Substitutions in a minibinder against an RCK C-terminal domain-containing protein

The target, an RCK C-terminal domain-containing protein, has this sequence: MRVRVEQTPLPGIGVRHDLVTNSGRTVGVVSHRNGRRDLVLYDVDDPDACLASIPLTDDEAAALADVLGASLMLGQLAGLRQQAAGLLTEQIAIPAGSMFVGRRMGDARARTRTGASIVAVLRDREVIASPGPSFVFEANDVVVVVGTRQGLDGVTAILAGDIGD

The starting binder has this sequence: SAERKRRQRAQVRSAVNNALDRLDGDGPDYRAAREFLREAGRVLTDPESTFRDILEVLQQLEAEVEKYAGNPEIAITLQSVFVVASLVNAQ

The predicted pose of the binder on its target:
């Protein structure tokens, strides 16, 4: 079921955005013209009756939005293992002692040799998106690779030190 | 937080632009894939896009990859954008 967010202007105050949850509760956010935000719960039996009002700072509102959004995006990522069109997405750790530590990604020629694409690198809990050929691998990098099973196995072999150029 | 969001949009924009450059073929499939990716990229990088807007585009992009099962270059390229955008927005 699709949830609709209603927007209600509040003259002299600001704007309210609210929705009704599947359990029938109305939840809203009042965005005041002065920048203040209140998270509001309304009575199930009387939607004009406020049960709770929680003022949020800008940082708190941003953090709450990030947590809610990140959990939805994690659901998308959890589905990556079952890829469309015969493609797989895998995380491949650069092996300890790999010859590619300290070398450029372009030196591996992964796409040309395997058809698979290195789309990101996970380093120190950060995502380095779309690394270019001048990107330098470091120890403990984890590469995120899209390709066929054969292509992904090829990338693993390359990074493990198969350098039969 | 506002700076983090701007950085995230820049990362996705870079991935979209790189993908458009890779989709340089002349056939109707390539033209359709570029057109789809331009629109998806517009939504993914728009500061006014809601979480719902972004999630819907990511679902559309995932479904779009299936249309190109017969063209791995297009399919891998579109899937690459899906993966990057999903990872960046999950931070």
């Amino acid at each position: 079921m699709r949830v609709r967010v209603e927007q209600t202007p509040l003259p002299g105050i600001g704007v309210r955005h609210d929705l009704v949850t599947n359990s029938g509760r109305t939840v809203g956010v009042v965005s005041h013209r002065n920048g203040r935000r209140d998270l509001v719960l309304y009575d199930v039996d009387d939607p004009d009756a406020c049960l709770a009002s929680i003022p949020l700072t800008d940082d708190e509102a941003a953090a709450l939005a990030d947590v809610l959004g990140a959990s939805l995006m994690l659901g998308q990522l959890a589905g990556l293992r079952q890829q469309a069109a015969g493609l797989l997405t895998e995380q491949i750790a650069i092996p300890a002692g790999s010859m590619f530590v300290g070398r450029r990604m372009g030196d591996a020629r992964a796409r040309t040799r395997t058809g698979a694409s290195i789309v990101a690198v996970l380093r120190d809990r950060e995502v380095i998106a779309s690394p270019g050929p001048s990107f330098v691998f470091e120890a403990n990098d984890v590469v995120v690779v899209v390709g066929t099973r054969q292509g992904l196995d090829g990338v693993t072999a390359i990074l493990a030190g198969d350098i039969g150029d | 937080s506002a700076e983090r969001k701007r950085r995230q949009r820049a990362q996705v924009r870079s991935a979209v632009n790189n993908a458009l450059d890779r989709l340089d073929g002349d056939g109707p499939d390539y033209r359709a894939a570029r057109e789809f990716l331009r629109e998806a990229g517009r939504v993914l990088t728009d500061p006014e896009s809601t979480f719902r807007d972004i999630l819907e585009v990511l679902q559309q992009l995932e479904a779009e990859v299936e249309k190109y099962a017969g063209n791995p270059e297009i399919a891998i390229t579109l899937q690459s954008v899906f993966v990057v955008a999903s990872l960046v927005n999950a931070q």

Every structure and binding effect described here is a computed prediction, and none has been measured.

1. In helix 1 of the binder, Lys5 forms a salt bridge with target Asp66, and Arg22 lies near the like charge of target Arg111. Would the K5H/R22Q variant be expected to bind less well than the starting design?

No, it is predicted to bind better and becomes the current lead. His5 has no stable contact in this model, and Gln22 only grazes Arg111. Relief of charge repulsion may outweigh the loss of the salt bridges from binder positions 4 and 5, although the substitutions are not tested separately.

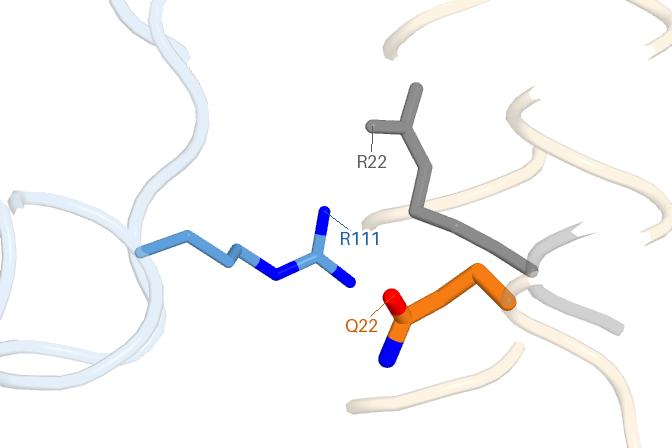
R22Q is shown beside target Arg111, with the old side chain gray, the new one orange and the target blue. Here and below, any dashes link polar atoms that lie close in one sampled model; the text follows the consensus of the predictions, so the two can differ.

2. Binder Ser14, in helix 1, has no lasting hold on the target, while Asn89, in helix 4, brushes target Met73. Does S14K/N89Y show enhanced predicted affinity over the current lead?

Yes, its predicted affinity is enhanced, and both substitutions are kept. Lys14 hydrogen-bonds to the backbone of target Ser130, and Tyr89 rests against Met73. Each longer side chain probably spans a gap that its predecessor left open.

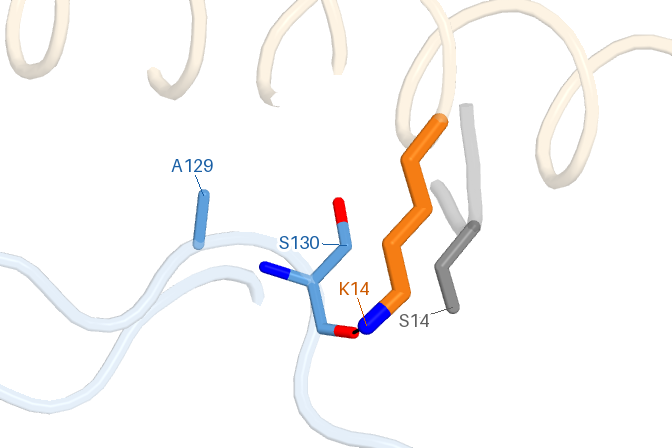
S14K is shown with target Ala129 and Ser130.

3. In helix 4, binder Gln79 lies against target Leu87 and Val146, and the binder's own Leu87 against target Leu77 and Val144. How does Q79Y/L87W compare with the current lead?

It is predicted to underperform by a wide margin and is dropped. Tyr79 adds target Ala84 to its neighbors, while Trp87 keeps Val144 but trades Leu77 for target Leu122. Binder Leu58 also leaves target Met73. The rings may be too bulky for the helix to sit as before, though either could be responsible.

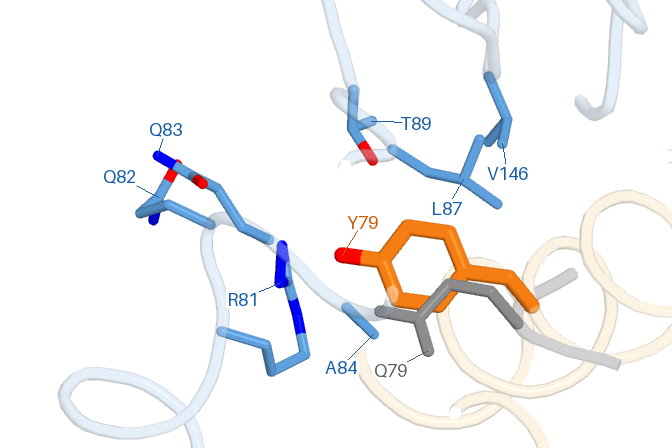
Q79Y is shown among target residues including Ala84, Leu87 and Val146.

4. Binder Glu66, in helix 3, touches target Ala84 and hydrogen-bonds to the backbone of Ala85; Ser80, in helix 4, meets target Val119. Is E66I/S80M likely to hurt the interaction?

Yes, the prediction is that it hurts, so the current lead stays. Ile66 hardly reaches Ala84, and its side chain cannot form hydrogen bonds. Met80 contacts target Ser117 and Val119, but binder Val83 loses target Val146. The missing polar anchor or crowding by methionine could explain the decline.

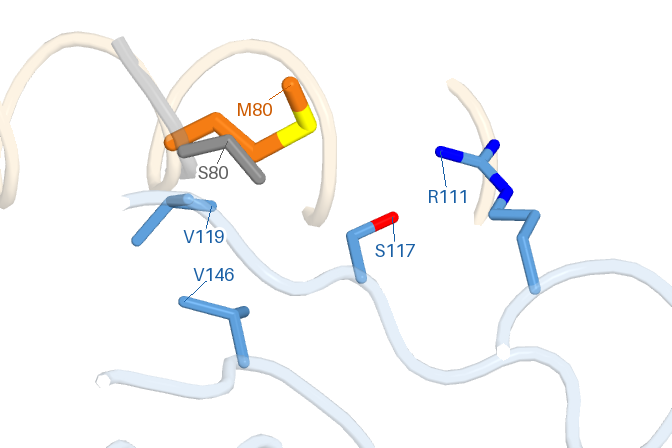
S80M is shown with target Arg111, Ser117, Val119 and Val146.

5. In the current lead, Gln22 hydrogen-bonds to target Arg111, and Leu55, in helix 3, sits against target Leu72 and Met73. What is the predicted binding outcome of Q22D/L55M?

There is no meaningful shift, and neither substitution is kept. Asp22 forms a salt bridge with Arg111, and Met55 extends to target Gln76 as well. An exposed salt bridge may be worth little more than the hydrogen bond it replaces, since both charges must shed water.

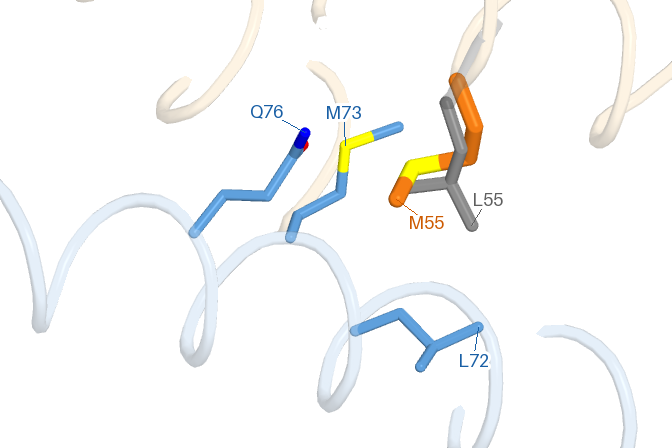
L55M is shown with target Leu72, Met73 and Gln76.

6. Binder Leu55 still touches target Leu72 and Met73, and Ala90, at the end of helix 4, touches target Leu74. Would L55F/A90S be expected to bind less well than the current lead?

No, it is predicted to bind better and takes over as the current lead. Phe55 lies along Leu72 and target Gln76, with a backbone hydrogen bond to the latter, and Ser90 meets both Met73 and Leu74. A flat ring may cover this target helix better than leucine does, though serine could share the credit.

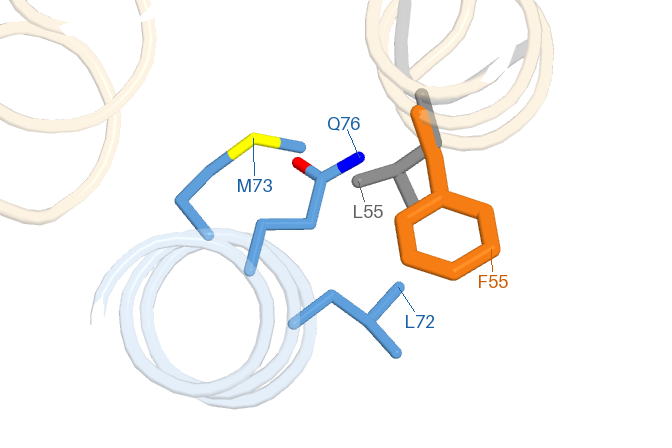
L55F is shown with target Leu72, Met73 and Gln76.

7. In helix 4, binder Phe82 contacts target Gln76 and Leu80, while Ser86 contacts target Leu77. Does F82A/S86Y show enhanced predicted affinity over the current lead?

Yes, predicted affinity rises, and the pair is carried forward. Ala82 lets go of the target, but Tyr86 spreads across target Met73, Gln76 and Leu77. Binder Arg52 also gains a hydrogen bond to the backbone of target Val3. The two positions are a helical turn apart, so removing one ring plausibly makes room for another in a better spot.

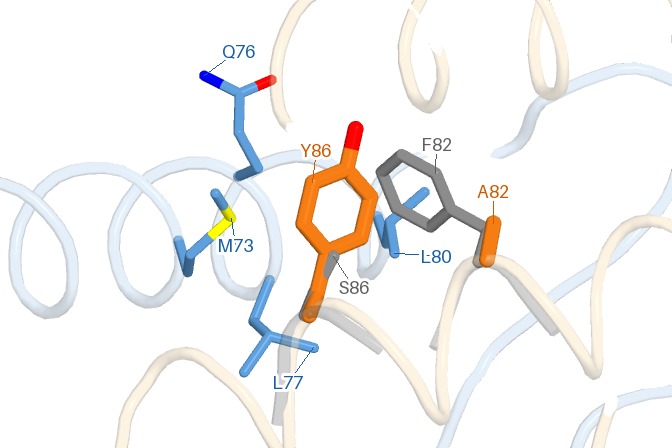
F82A and S86Y are shown with target Met73, Gln76, Leu77 and Leu80.

8. Binder Glu66 touches target Ala85 and hydrogen-bonds to its backbone, and Tyr89 leans on target Met73. How does E66Y/Y89M compare with the current lead?

It is predicted to fall far short and is set aside. Tyr66 stays beside Ala85 without the hydrogen bond, and Met89 scarcely meets Met73. Binder Arg52 also loses its bond to target Val3. Weakening two separate anchors together probably loosens the whole fit.

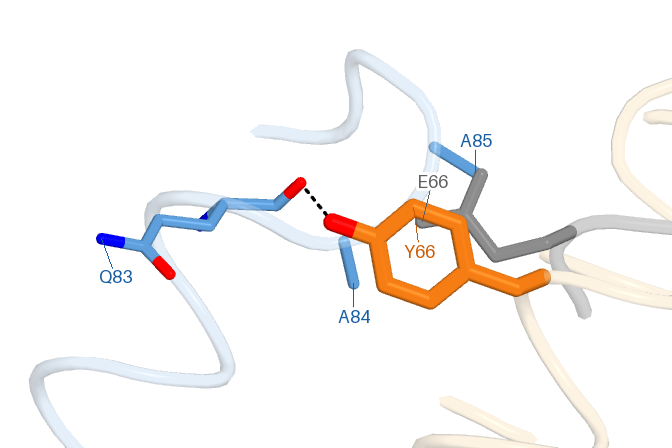
E66Y is shown with target Gln83, Ala84 and Ala85.

9. Neither binder Ala19, in helix 1, nor Ala32, in helix 2, makes a persistent contact with the target. Is A19G/A32E likely to hurt the interaction?

No, the predicted interaction stays about the same, and the current lead is retained. Gly19 and Glu32 remain out of contact too, which probably explains the indifference, even though binder Ile76 slips off target Val146.

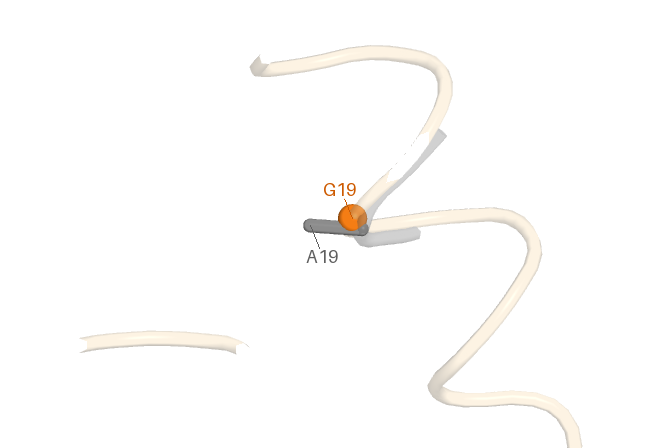
A19G is shown, with no target residue near enough to draw.

10. Binder Tyr68, in helix 3, does not engage the target, whereas Ser80 now hydrogen-bonds to target Ser117. What is the predicted binding outcome of Y68F/S80A?

No real change is predicted, and the variant is not adopted. Phe68 remains uninvolved, and Ala80 skims target Ser117, Val119 and Val146. The serine hydrogen bond appears dispensable, so small size may matter more here than polarity.

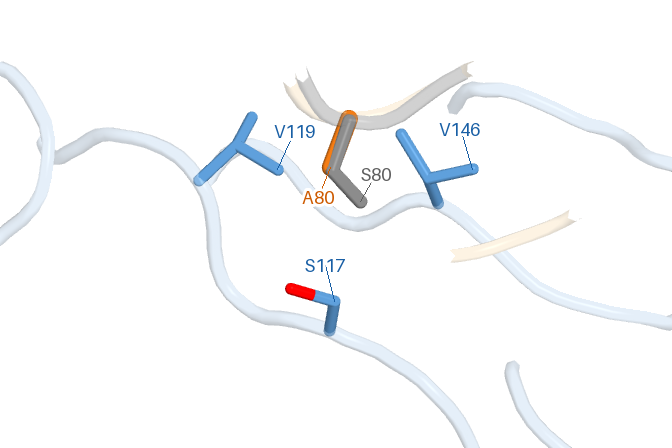
S80A is shown with target Ser117, Val119 and Val146.

11. Ser1, at the binder's tip, grazes target Asp66, while binder Leu87 nestles against target Leu77 and Val144. Would S1A/L87D be expected to bind less well than the current lead?

Yes, it is predicted to bind far less well and is discarded. The complex cannot be modelled with confidence, so no new contacts can be read. The likelier cause is Asp87, which would put a negative charge among nonpolar side chains.

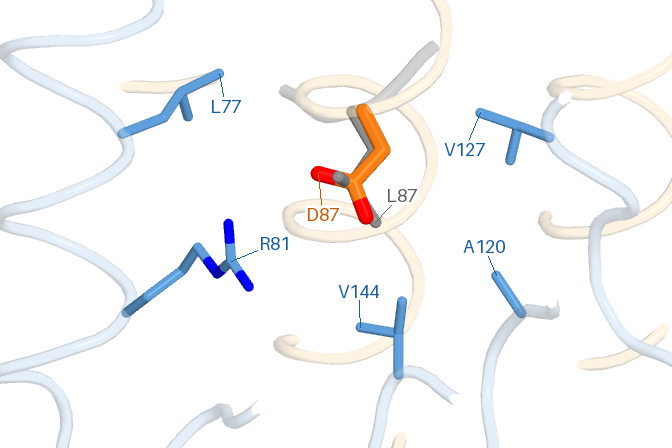
L87D is shown with target residues including Leu77, Ala120 and Val144.

12. Binder Glu66 holds the backbone of target Ala85, and binder Leu87 lies between target Leu77 and Val144. Does E66V/L87Y show enhanced predicted affinity over the current lead?

No, predicted affinity is greatly diminished, and the current lead stands. Val66 loses the hydrogen bond and merely brushes target Ala84. Tyr87 hydrogen-bonds to target Gln91 and touches target Leu122, Val127 and Val144, but leaves Leu77, as tryptophan did. This site may be too tight for a ring, though the loss of Glu66 could also contribute.

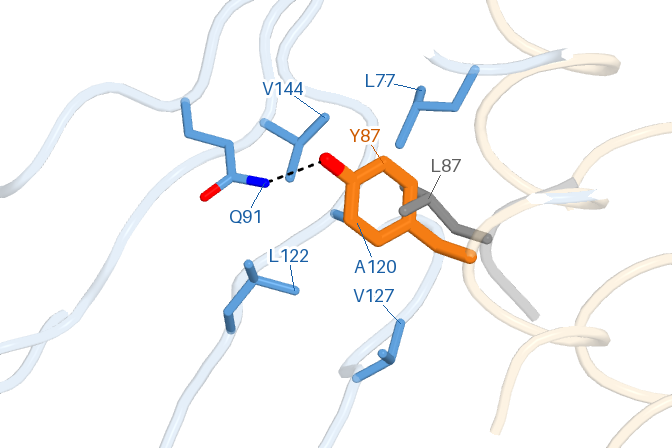
L87Y is shown with target residues including Leu77, Gln91, Leu122 and Val144.

13. Binder Glu56, in helix 3, forms a salt bridge with target Arg2, and Ser90 tucks against target Met73 and Leu74. How does E56Q/S90R compare with the current lead?

It is predicted to underperform and is not kept. Neither Gln56 nor Arg90 maintains a contact. Neutralizing the glutamate removes the partner of Arg2, and a long, charged arginine probably fits poorly on a nonpolar patch that accepts alanine or serine.

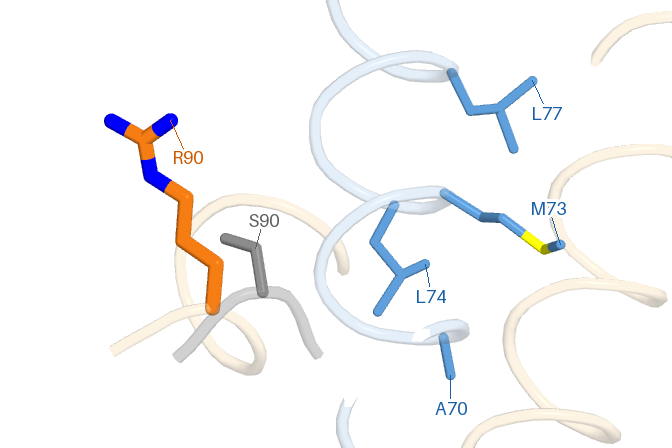
S90R is shown with target Ala70, Met73, Leu74 and Leu77.

14. Binder Lys14 touches target Ser130 and hydrogen-bonds to its backbone, while Tyr86 covers target Met73, Gln76 and Leu77. Is K14R/Y86F likely to hurt the interaction?

Yes, it is predicted to hurt badly, and the current lead remains. Arg14 loses the hydrogen bond, only skimming target Ala129 and Ser130. Phe86 shifts to target Leu74 and Leu77, and binder His5 loses a hydrogen bond to target Asp66 that it makes in the current lead. Both substitutions look conservative, but lysine's geometry or tyrosine's hydroxyl may help set the pose.

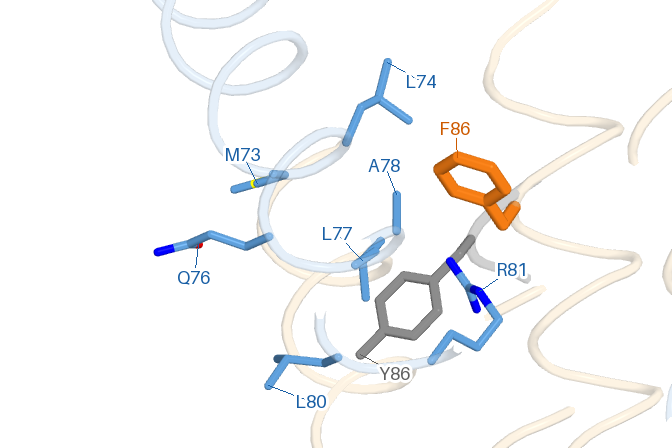
Y86F is shown with target residues including Met73, Leu74, Gln76 and Leu77.

15. Binder Arg4, in helix 1, lightly touches target Asp66, and Glu62, in helix 3, lightly touches target Gln76 and Leu80. What is the predicted binding outcome of R4N/E62R?

A large reduction is predicted, so both are dropped. Asn4 is out of contact, while Arg62 presses against target Gly79 and Leu80. Binder His5 and Arg52 lose their hydrogen bonds to the target. The larger arginine may nudge the binder out of place, but the local contacts do not explain so large a fall.

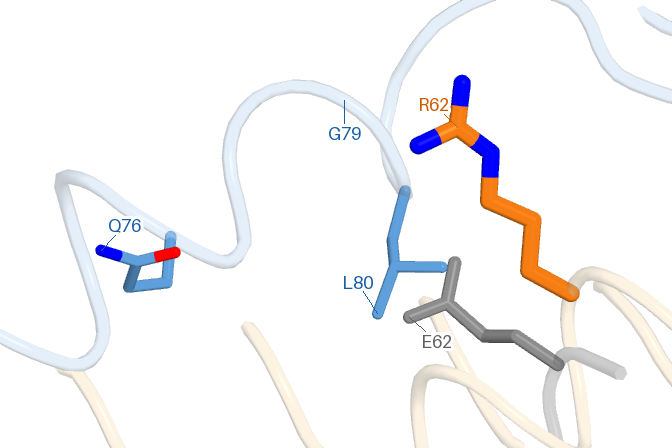
E62R is shown with target Gln76, Gly79 and Leu80.

16. Binder Phe55 lies against target Leu72 and Gln76, and Tyr86 against target Met73, Gln76 and Leu77. Would F55Y/Y86T be expected to bind less well than the current lead?

Yes, it is predicted to bind less well and goes no further. Tyr55 and Thr86 keep the same neighbors, but binder Phe51 loses Met73 and binder Ile76 loses target Val146. Threonine probably covers less surface than tyrosine, although the added hydroxyl at position 55 may also matter.

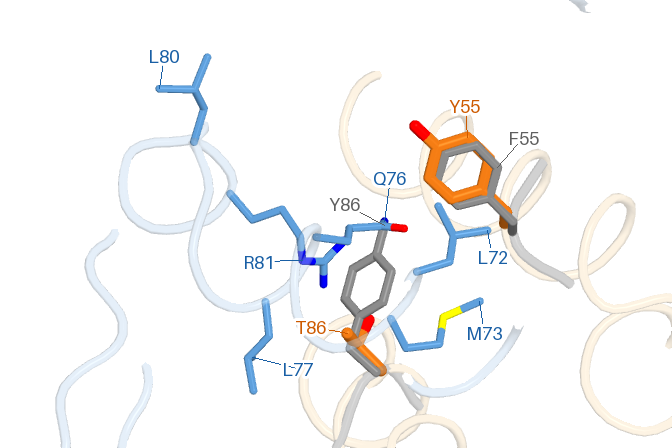
F55Y and Y86T are shown with target residues including Leu72, Met73, Gln76 and Leu77.

17. Binder Tyr86 and Tyr89 both touch target Met73, with Tyr86 also reaching target Gln76 and Leu77. Does Y86T/Y89N show enhanced predicted affinity over the current lead?

No, predicted affinity is diminished, and both tyrosines stay. Thr86 keeps those neighbors and adds target Leu80, and Asn89 still meets Met73. However, binder Phe51 and Ile54 lose Met73 as Leu58 gains it. The smaller side chains probably enclose the methionine less well.

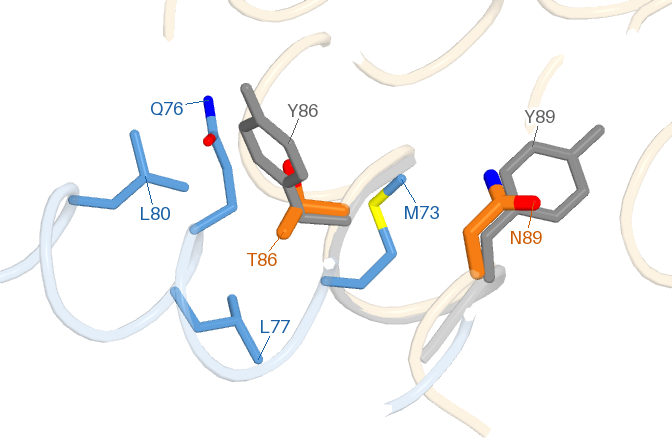
Y86T and Y89N are shown with target Met73, Gln76, Leu77 and Leu80.

18. Binder Gln22 now only brushes target Arg111, while Phe51, in helix 3, rests on target Gly69 and Met73. How does Q22P/F51I compare with the current lead?

It is predicted to perform far worse and is not adopted. Pro22 still brushes Arg111, but Ile51 loses touch with the target, and binder Ile54 leaves Met73. Branched isoleucine probably cannot lie over the glycine as a flat ring does, and proline may also distort helix 1.

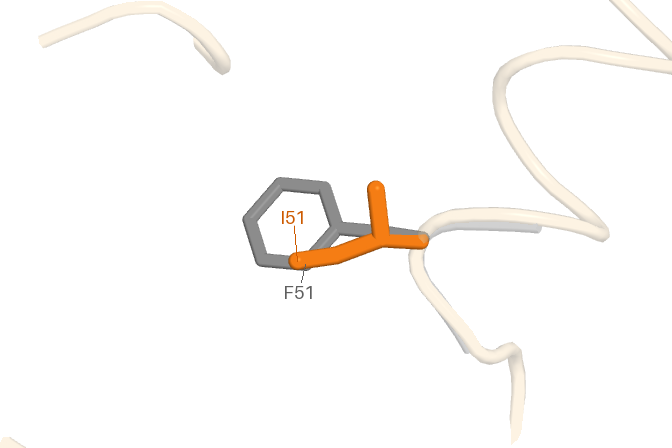
F51I is shown with the earlier binder superimposed on the new pose and no target residue near enough to draw.

The best design overall is variant 7, which carries K5H/S14K/R22Q/L55F/F82A/S86Y/N89Y/A90S. Its interface is modelled with confidence, and it is predicted to bind far better than the starting design.

Its sequence is: SAERHRRQRAQVRKAVNNALDQLDGDGPDYRAAREFLREAGRVLTDPESTFRDIFEVLQQLEAEVEKYAGNPEIAITLQSVAVVAYLVYSQ

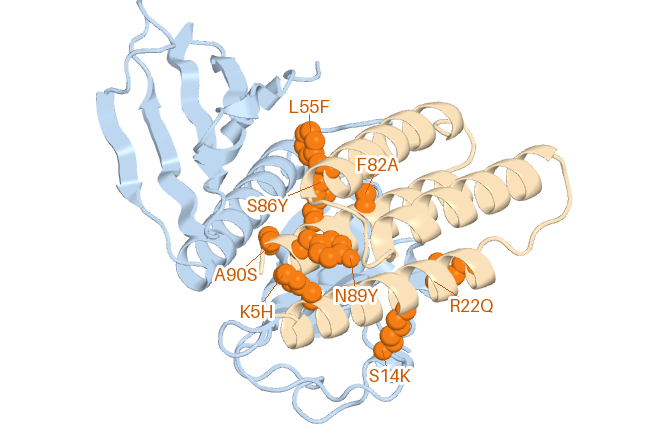
The whole final complex shows the target in pale blue, the binder in pale orange and the substituted side chains as orange spheres.

The predictions favor a binder whose helices 3 and 4 cover the largely nonpolar target surface from Gly69 to Leu77, especially Met73. Aromatic residues suit binder positions 51, 55, 86 and 89, with tyrosine preferred at the last two and alanine sufficient at 82 beside Tyr86. Binder Ile76, Val83, Val84 and Leu87 supply aliphatic packing against the target strands bearing Val119, Val144 and Val146. Position 87 appears to need leucine's size and nonpolar character, while positions 80 and 90 do well with small side chains.

Around this core, the models favor binder Lys14 and Glu66 for hydrogen bonds to the target backbone, Glu56 opposite target Arg2, and glutamine or aspartate at position 22 near target Arg111. They argue against rings or a negative charge at binder position 87, replacement of Glu66 by hydrophobic or aromatic residues, smaller side chains at 51, 86 or 89, and arginine at 14, 22, 62 or 90. Because every variant changes two positions, each single-residue preference remains an inference.